# Designing an antibody against an HMA domain

The target is a heavy-metal-associated (HMA) domain-containing protein. Its binding site spans one face of a helix, two loops and the neighbouring strands.

Target: MIRFSVPDMNCGHCTASIEKAIVTIDPHATVTCDLTARSVEVDSALDESALKAAILDAGYGSERQT

Starting antibody Fv: VH: QVQLVQSGAEVKKPGSSVKVSCKASGGTFDRYLVSWVRQAPGQGLEYLGYINPKMDLTNYNEKFKGRVTITADKSTSTAYMELSSLRSEDTAVYYCARTSRTSSSSSPRKMVWGQGTMVTVSS VL: DVVMTQSPLSLPVTLGQPASISCRSSQSVLPLGAKIRVNWFQQRPGQSPRRLIYKNSNRASGVPDRFSGSGSGTDFTLKISRVEAEDVGVYYCMQEGIHLQTFGQGTKLEIK

Here is the predicted structure of the unmutated complex.
């Protein structure tokens, strides 16, 4: 489970795009977006750098949270 | 408890198509991956592809070269697998399977299989 | 494509004895640094398959604790600590990487 801060994620289309970008690569990934916290939690076979790249491909910057 | 109920056995001629249905009772598709797997008589399991109904995403085994189409109807909680240009080697039991994409304390990554649909391709 | 190779393909076991089934992947690393994740399935005679293990080592709901999975990289193992009569059937490994899943050939477990 890796958690990211995604400050520019501000709507349902943003969360859908991020989820789609990750699930397209890892269909078994679990993605939970929180619009209030501007955070994304991911359980995936992908590592942190691959997940950040997928989120960026959806159009959003991200930082891993501790 | 969710059950997956598949359509009945079919006998088809080479060159035709078959469409197998898979209806979920007691659940929805929006948090689940629906997969299709086949097993020729006396053989092992072979993966055909999947659909993510929430994202409307599909992926197919390249072996079938566009002969397989997987769809879902969320209003009826039914997934479909269509295989075209049938050959005798497509004779198999076809299974659908559903896996939760959500991990929770009440629903840990359960997987449910349909009963299977026998498709026989012969002249 | 990731090829999954099982051994043995036939496994006769005495009741109450342990059993071990091996599965080897043709690749250790997937695109984008993804890890190989292995599922193990049991297919009893005349039945649909049933998942025993997911993500290499997690037992599925309702699976007895005598079943365990392990492994990483290219080598994965299913162990049964004490074989029971109801364990007869064919066992498949399957990788669920970032592309389409692939099955091993199957291992037929029999009581001798």

Numbering is sequential along each chain. Antibody residues are marked heavy or light; all others belong to the target. The structures and outcomes here are model-based predictions, and none has been tested experimentally.

## 1. Heavy M55F

Problem: Heavy Met55, in CDR-H2, rests against Glu19 and Lys20 on the target helix. What does M55F do?

Solution: It brings a large predicted gain and becomes the running best. Phenylalanine keeps both contacts and adds Val23, probably because its broad, nonpolar ring covers more of the helix.

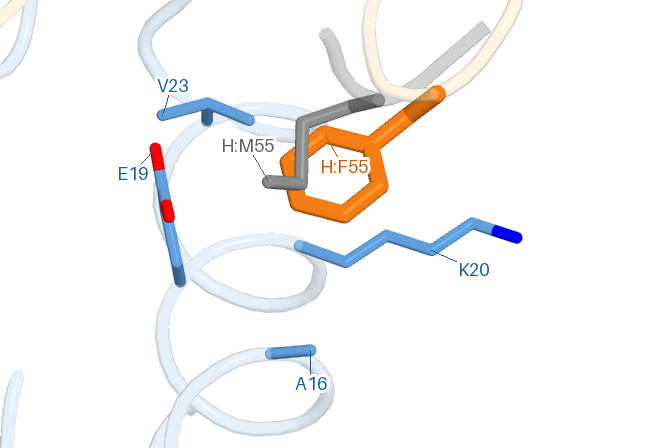
Heavy M55F is shown with the old side chain gray, the new one orange, and target Ala16, Glu19, Lys20 and Val23 blue. Dashes in these pictures mark polar contacts in a single prediction; some don't hold up in repeat predictions, and the text doesn't count them.

## 2. Heavy F55H and S103E, light R37K

Problem: Heavy Phe55 covers the helix, and heavy Ser103 grazes Thr30 and Thr32. Light Arg37 forms a salt bridge with Asp43, hydrogen-bonds to the Ser44 backbone and touches Ala45. How do histidine, glutamate and lysine fare in their respective places?

Solution: Predicted binding is greatly reduced. The complex cannot be modelled reliably, so contacts offer no explanation.

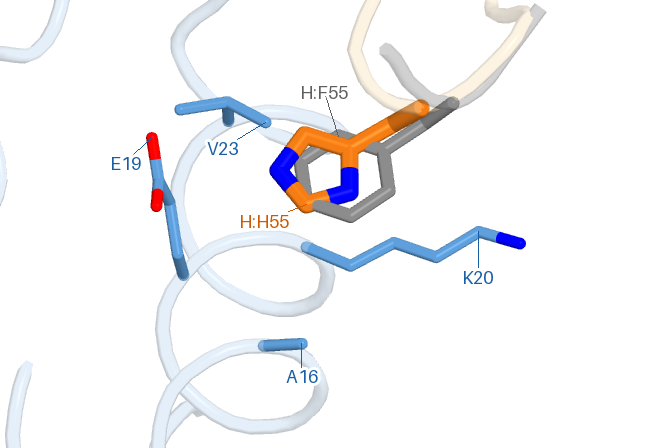
Heavy F55H appears with Ala16, Glu19, Lys20 and Val23.

## 3. Heavy F55Y, light L32E and G33D

Problem: Heavy Phe55 lies on the helix, light Leu32 meets Leu46, and light Gly33 skims Ala45. What follows from adding a ring hydroxyl and two acids?

Solution: This candidate scores far below the running best. Heavy Tyr55 hydrogen-bonds to Glu19 and light Asp33 makes a backbone bond with Asp47, but light Glu32 leaves Leu46. Charge beside this nonpolar patch may be costly, though no substitution is isolated.

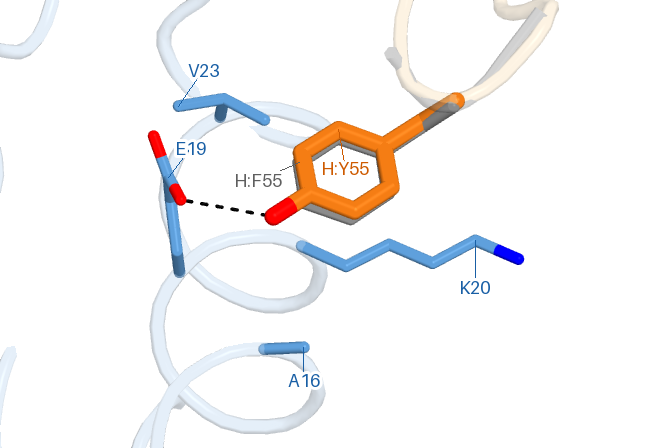
Heavy F55Y appears with Ala16, Glu19, Lys20 and Val23.

## 4. Heavy S103P

Problem: Heavy Ser103, in CDR-H3, only brushes Thr30 and Thr32. Does a rigid proline matter here?

Solution: Predicted binding is essentially unchanged, and serine stays. Proline makes no lasting contact, suggesting a peripheral position.

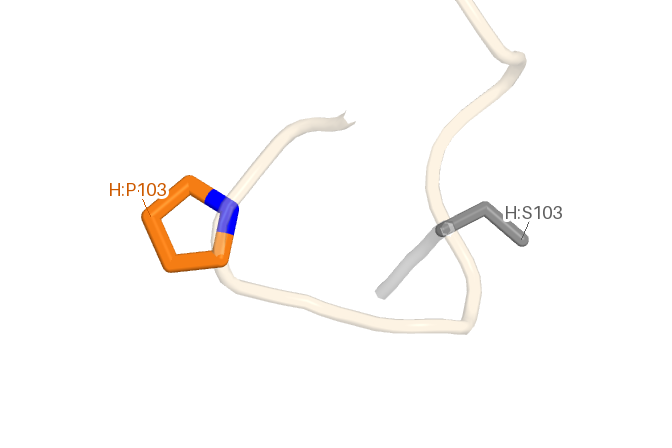
Heavy S103P is shown with the old binder laid onto the new pose.

## 5. Heavy N52M

Problem: Heavy Asn52, in CDR-H2, just reaches Val23. What happens with a longer, nonpolar methionine?

Solution: The candidate is predicted to bind worse. Methionine settles against Val23 and Pro27, so the added contacts do not explain the loss.

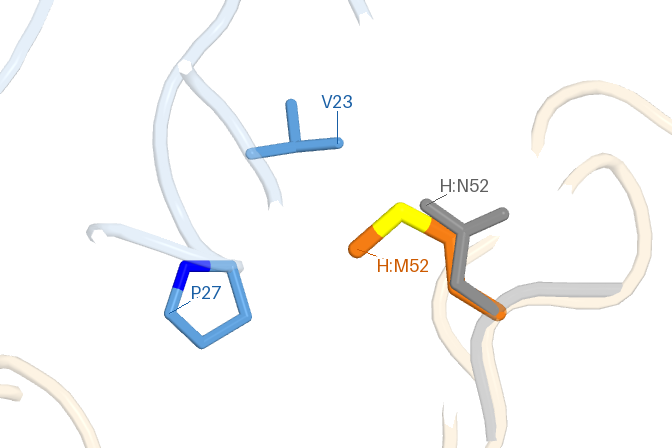
Heavy N52M appears with Val23 and Pro27.

## 6. Heavy Y50M and R109S, light R37N

Problem: Heavy Tyr50 sits on Pro27, heavy Arg109 grazes His28 and Thr30, and light Arg37 holds Asp43 and Ser44. What comes of replacing the ring and both charges?

Solution: The result is a predicted loss. Heavy Met50 touches Pro27 and His28, and other heavy-chain contacts appear, but light Asn37 loses the salt bridge and backbone bond. That may outweigh the additions, although the three effects cannot be separated.

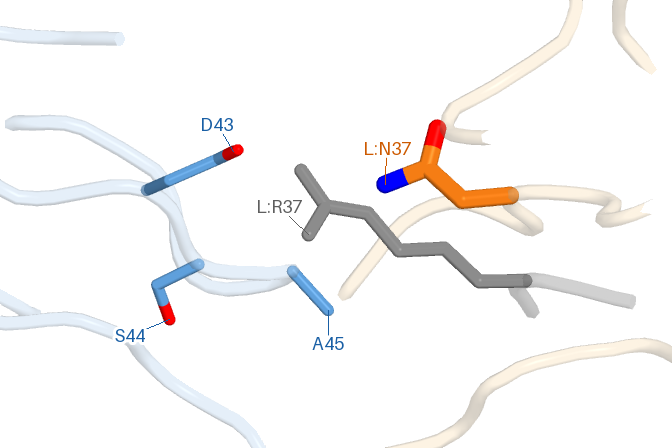
Light R37N appears with Asp43, Ser44 and Ala45.

## 7. Light Q101S

Problem: Light Gln101, in CDR-L3, leans on His28 and hydrogen-bonds to it. How does a smaller serine compare?

Solution: Predicted binding is improved, and this becomes the running best. Serine keeps the hydrogen bond, while heavy Lys54 gains packing against Glu19 and light Lys35 against Ala45. A shorter polar side chain may let the surfaces fit more closely.

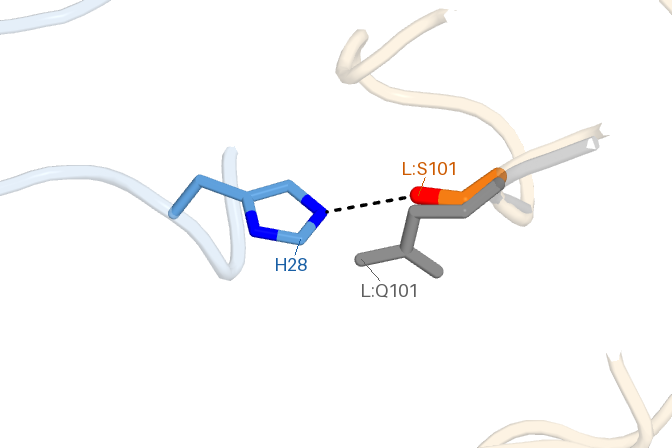
Light Q101S appears with His28.

## 8. Heavy R101K, P108S and R109K

Problem: Heavy Arg101 skims Glu19 and Ala29 through Val31, and heavy Pro108 has no stable partner. Heavy Arg109 now bonds to Thr30 and pairs with Asp43. What do these CDR-H3 substitutions change?

Solution: The candidate scores about level with the running best and is set aside. Heavy Lys109 keeps the salt bridge and the other two positions contribute little contact, which may explain the tolerance.

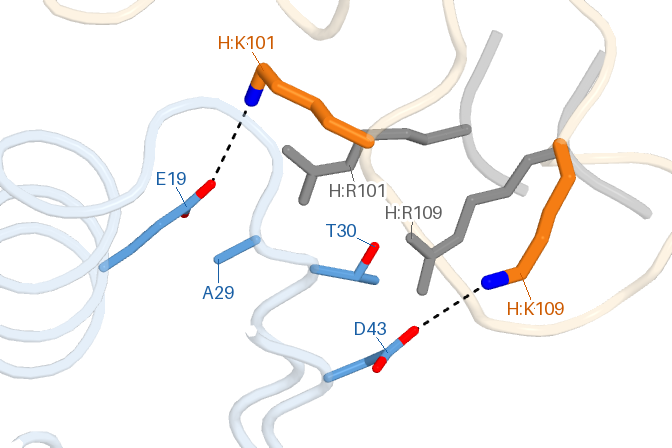
Heavy R101K and R109K appear with Glu19, Ala29, Thr30 and Asp43, with the old binder laid onto the new pose.

## 9. Heavy L57R, light K35M and R37Q

Problem: Heavy Leu57 covers Val23 and Thr24, light Lys35 shares a backbone bond with Ala45, and light Arg37 pairs with Asp43. What if the heavy chain gains a positive charge and the light chain gives up two?

Solution: A much weaker binder is expected. No dependable pose emerges, leaving the cause uncertain.

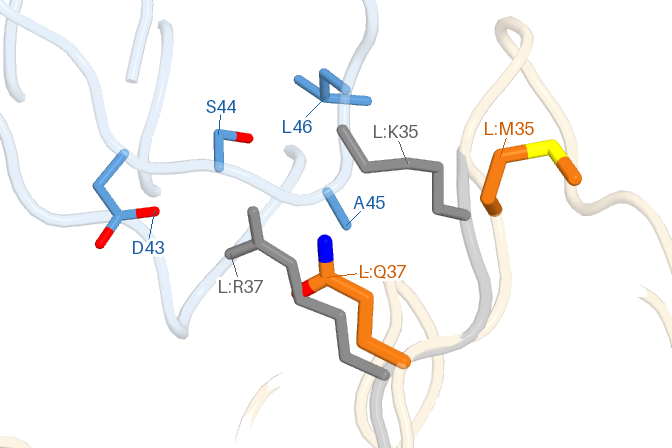
Light R37Q and K35M appear with Asp43, Ser44, Ala45 and Leu46.

## 10. Heavy L57Y, light A34S and K55R

Problem: Heavy Leu57 touches Val23 and Thr24, light Ala34 meets Ala45, and light Lys55 forms a salt bridge with Asp43. How do three larger side chains fare?

Solution: The predicted loss is large. Heavy Tyr57 bonds to the Thr24 backbone but leaves Val23. Light Ser34 adds Leu46 and light Arg55 keeps Asp43, while heavy Arg109 loses its salt bridge. Either lost contact could contribute.

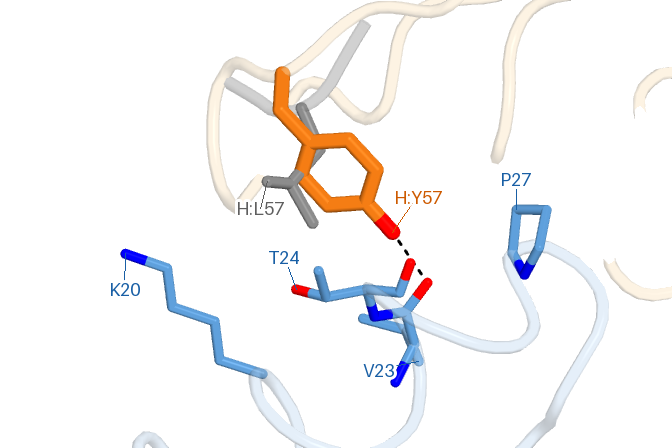
Heavy L57Y appears with Lys20, Val23, Thr24 and Pro27.

## 11. Light I98L

Problem: Light Ile98, in CDR-L3, lies against Ile25, Asp26 and Leu46. Does its isomer leucine behave differently?

Solution: Predicted binding is about the same, so the running best stands. Leucine retains only Asp26, but contacts gained elsewhere, including light Leu32 with Leu46, may compensate.

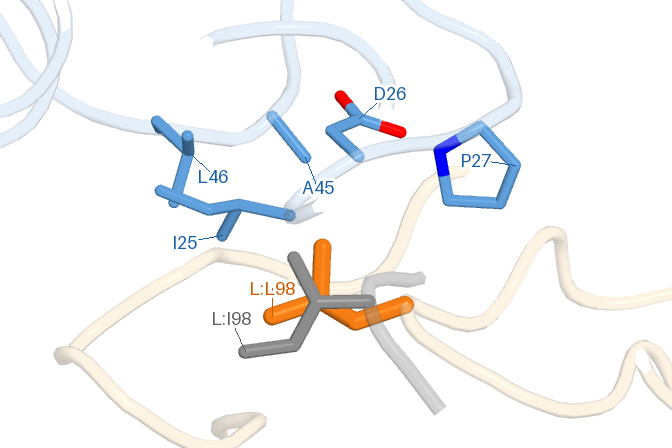
Light I98L appears with Ile25, Asp26, Pro27, Ala45 and Leu46.

## 12. Light G97S

Problem: Light Gly97 lightly brushes Asp26, Pro27 and His28. What does adding a small side chain do?

Solution: There is no clear predicted gain or loss, and glycine stays. Serine makes the same faint contacts. Some Ala45 packing and the heavy Arg109 salt bridge disappear, suggesting that neither is essential.

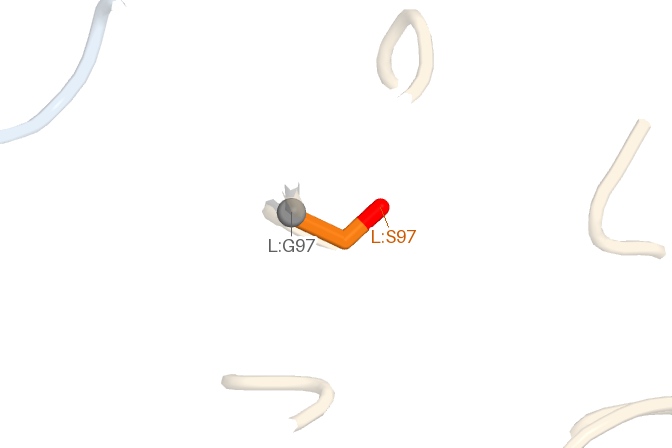
Light G97S is shown with no target residue close enough to draw.

## 13. Heavy L57Y and R101F, light E96D

Problem: Heavy Leu57 covers Val23 and Thr24, heavy Arg101 skims the area around Thr30, and light Glu96 hydrogen-bonds to His28. What do two rings and a shorter acid bring?

Solution: Predicted binding is reduced. Heavy Tyr57 again trades Val23 for a Thr24 backbone bond, heavy Phe101 finds no stable partner, and light Asp96 touches His28 without bonding. Leaving Val23 is a plausible but unproven cause.

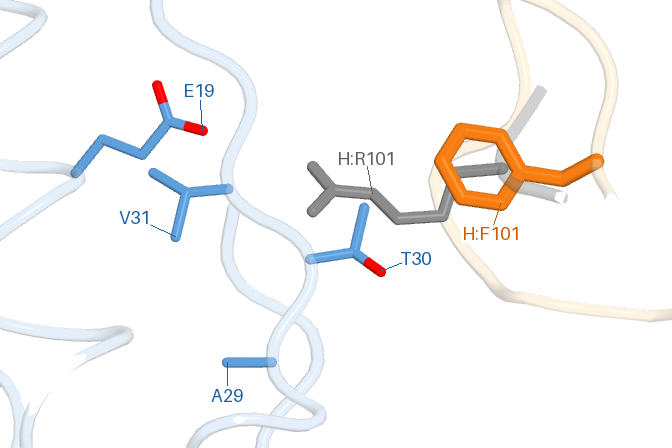
Heavy R101F appears with Glu19, Ala29, Thr30 and Val31.

## 14. Heavy F55H

Problem: Heavy Phe55 spans Glu19, Lys20 and Val23. What does histidine do as the only substitution?

Solution: It scores below the running best. Histidine touches Ala16 and Lys20 but gives up Glu19 and Val23, so a smaller, more polar ring seems less suited to this helix face.

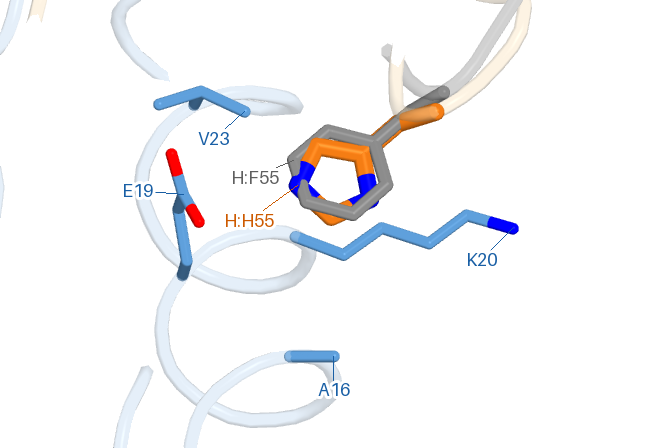
Heavy F55H appears with Ala16, Glu19, Lys20 and Val23.

## 15. Heavy R31N, light I98L and S101D

Problem: Heavy Arg31, in CDR-H1, has no lasting target contact. Light Ile98 meets Ile25, Asp26 and Leu46, and light Ser101 bonds to His28. How does this combination fare?

Solution: It is predicted to bind better, and all three substitutions enter the running best. Light Asp101 both bonds to His28 and rests against it, light Leu98 keeps Asp26, and heavy Asn31 remains unengaged. Since light I98L alone changes little, aspartate is a plausible contributor, but its effect is not isolated.

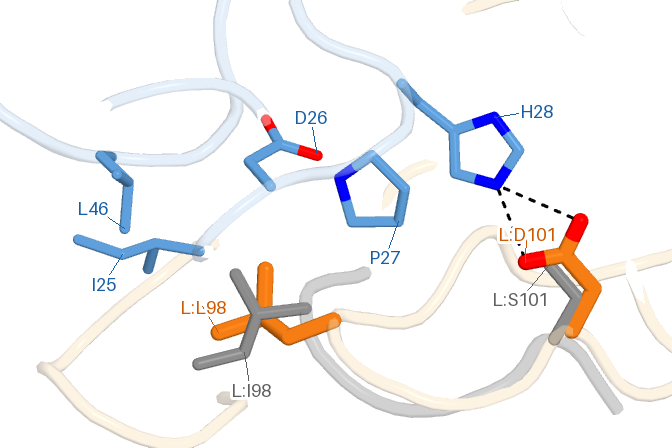
Light I98L and S101D appear with Ile25, Asp26, Pro27, His28 and Leu46.

## 16. Heavy S100N

Problem: Heavy Ser100, in CDR-H3, grazes Thr30. Does asparagine make a difference?

Solution: Predicted binding is roughly unchanged, and serine stays. Asparagine has no consistent contact, so this position probably contributes little.

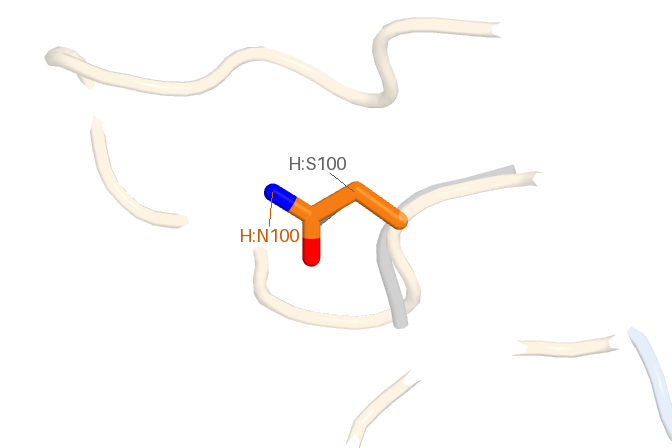
Heavy S100N is shown with no target residue close enough to draw.

## What this target wants

Candidate 15 is the overall best and is predicted to bind far better than the start. It carries heavy R31N and M55F with light I98L and Q101D.

Final design: VH: QVQLVQSGAEVKKPGSSVKVSCKASGGTFDNYLVSWVRQAPGQGLEYLGYINPKFDLTNYNEKFKGRVTITADKSTSTAYMELSSLRSEDTAVYYCARTSRTSSSSSPRKMVWGQGTMVTVSS VL: DVVMTQSPLSLPVTLGQPASISCRSSQSVLPLGAKIRVNWFQQRPGQSPRRLIYKNSNRASGVPDRFSGSGSGTDFTLKISRVEAEDVGVYYCMQEGLHLDTFGQGTKLEIK

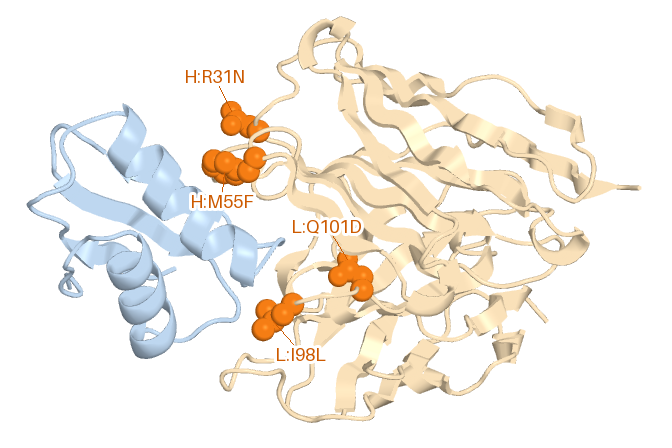
The final complex shows the target pale blue, the binder pale orange and side chains that differ from the start as orange spheres.

On the helix, the predictions favor a nonpolar ring, heavy Phe55, covering Ala16, Glu19, Lys20 and Val23. Beside it, heavy Leu57 covers Val23 and Thr24, and heavy Lys54 pairs with Glu19.

At His28, they favor a short hydrogen-bonding side chain at light position 101, either serine or aspartate. Heavy Tyr50 on Pro27 and light Glu96 on His28 complete that patch.

The target's acids meet positive charges: light Lys55 pairs with Asp43, and light Arg37 with Asp26 in the final model, rather than its earlier partner Asp43. Every candidate replacing light Arg37 shows a predicted loss, though always alongside other substitutions. Nearby, nonpolar light Leu32 and light Ala34 cover Leu46 and Ala45.

The predictions disfavor histidine at heavy position 55 and methionine at heavy position 52. Less certainly, because the evidence comes from combinations, they argue against tyrosine or arginine at heavy position 57 and acids at light positions 32 and 33.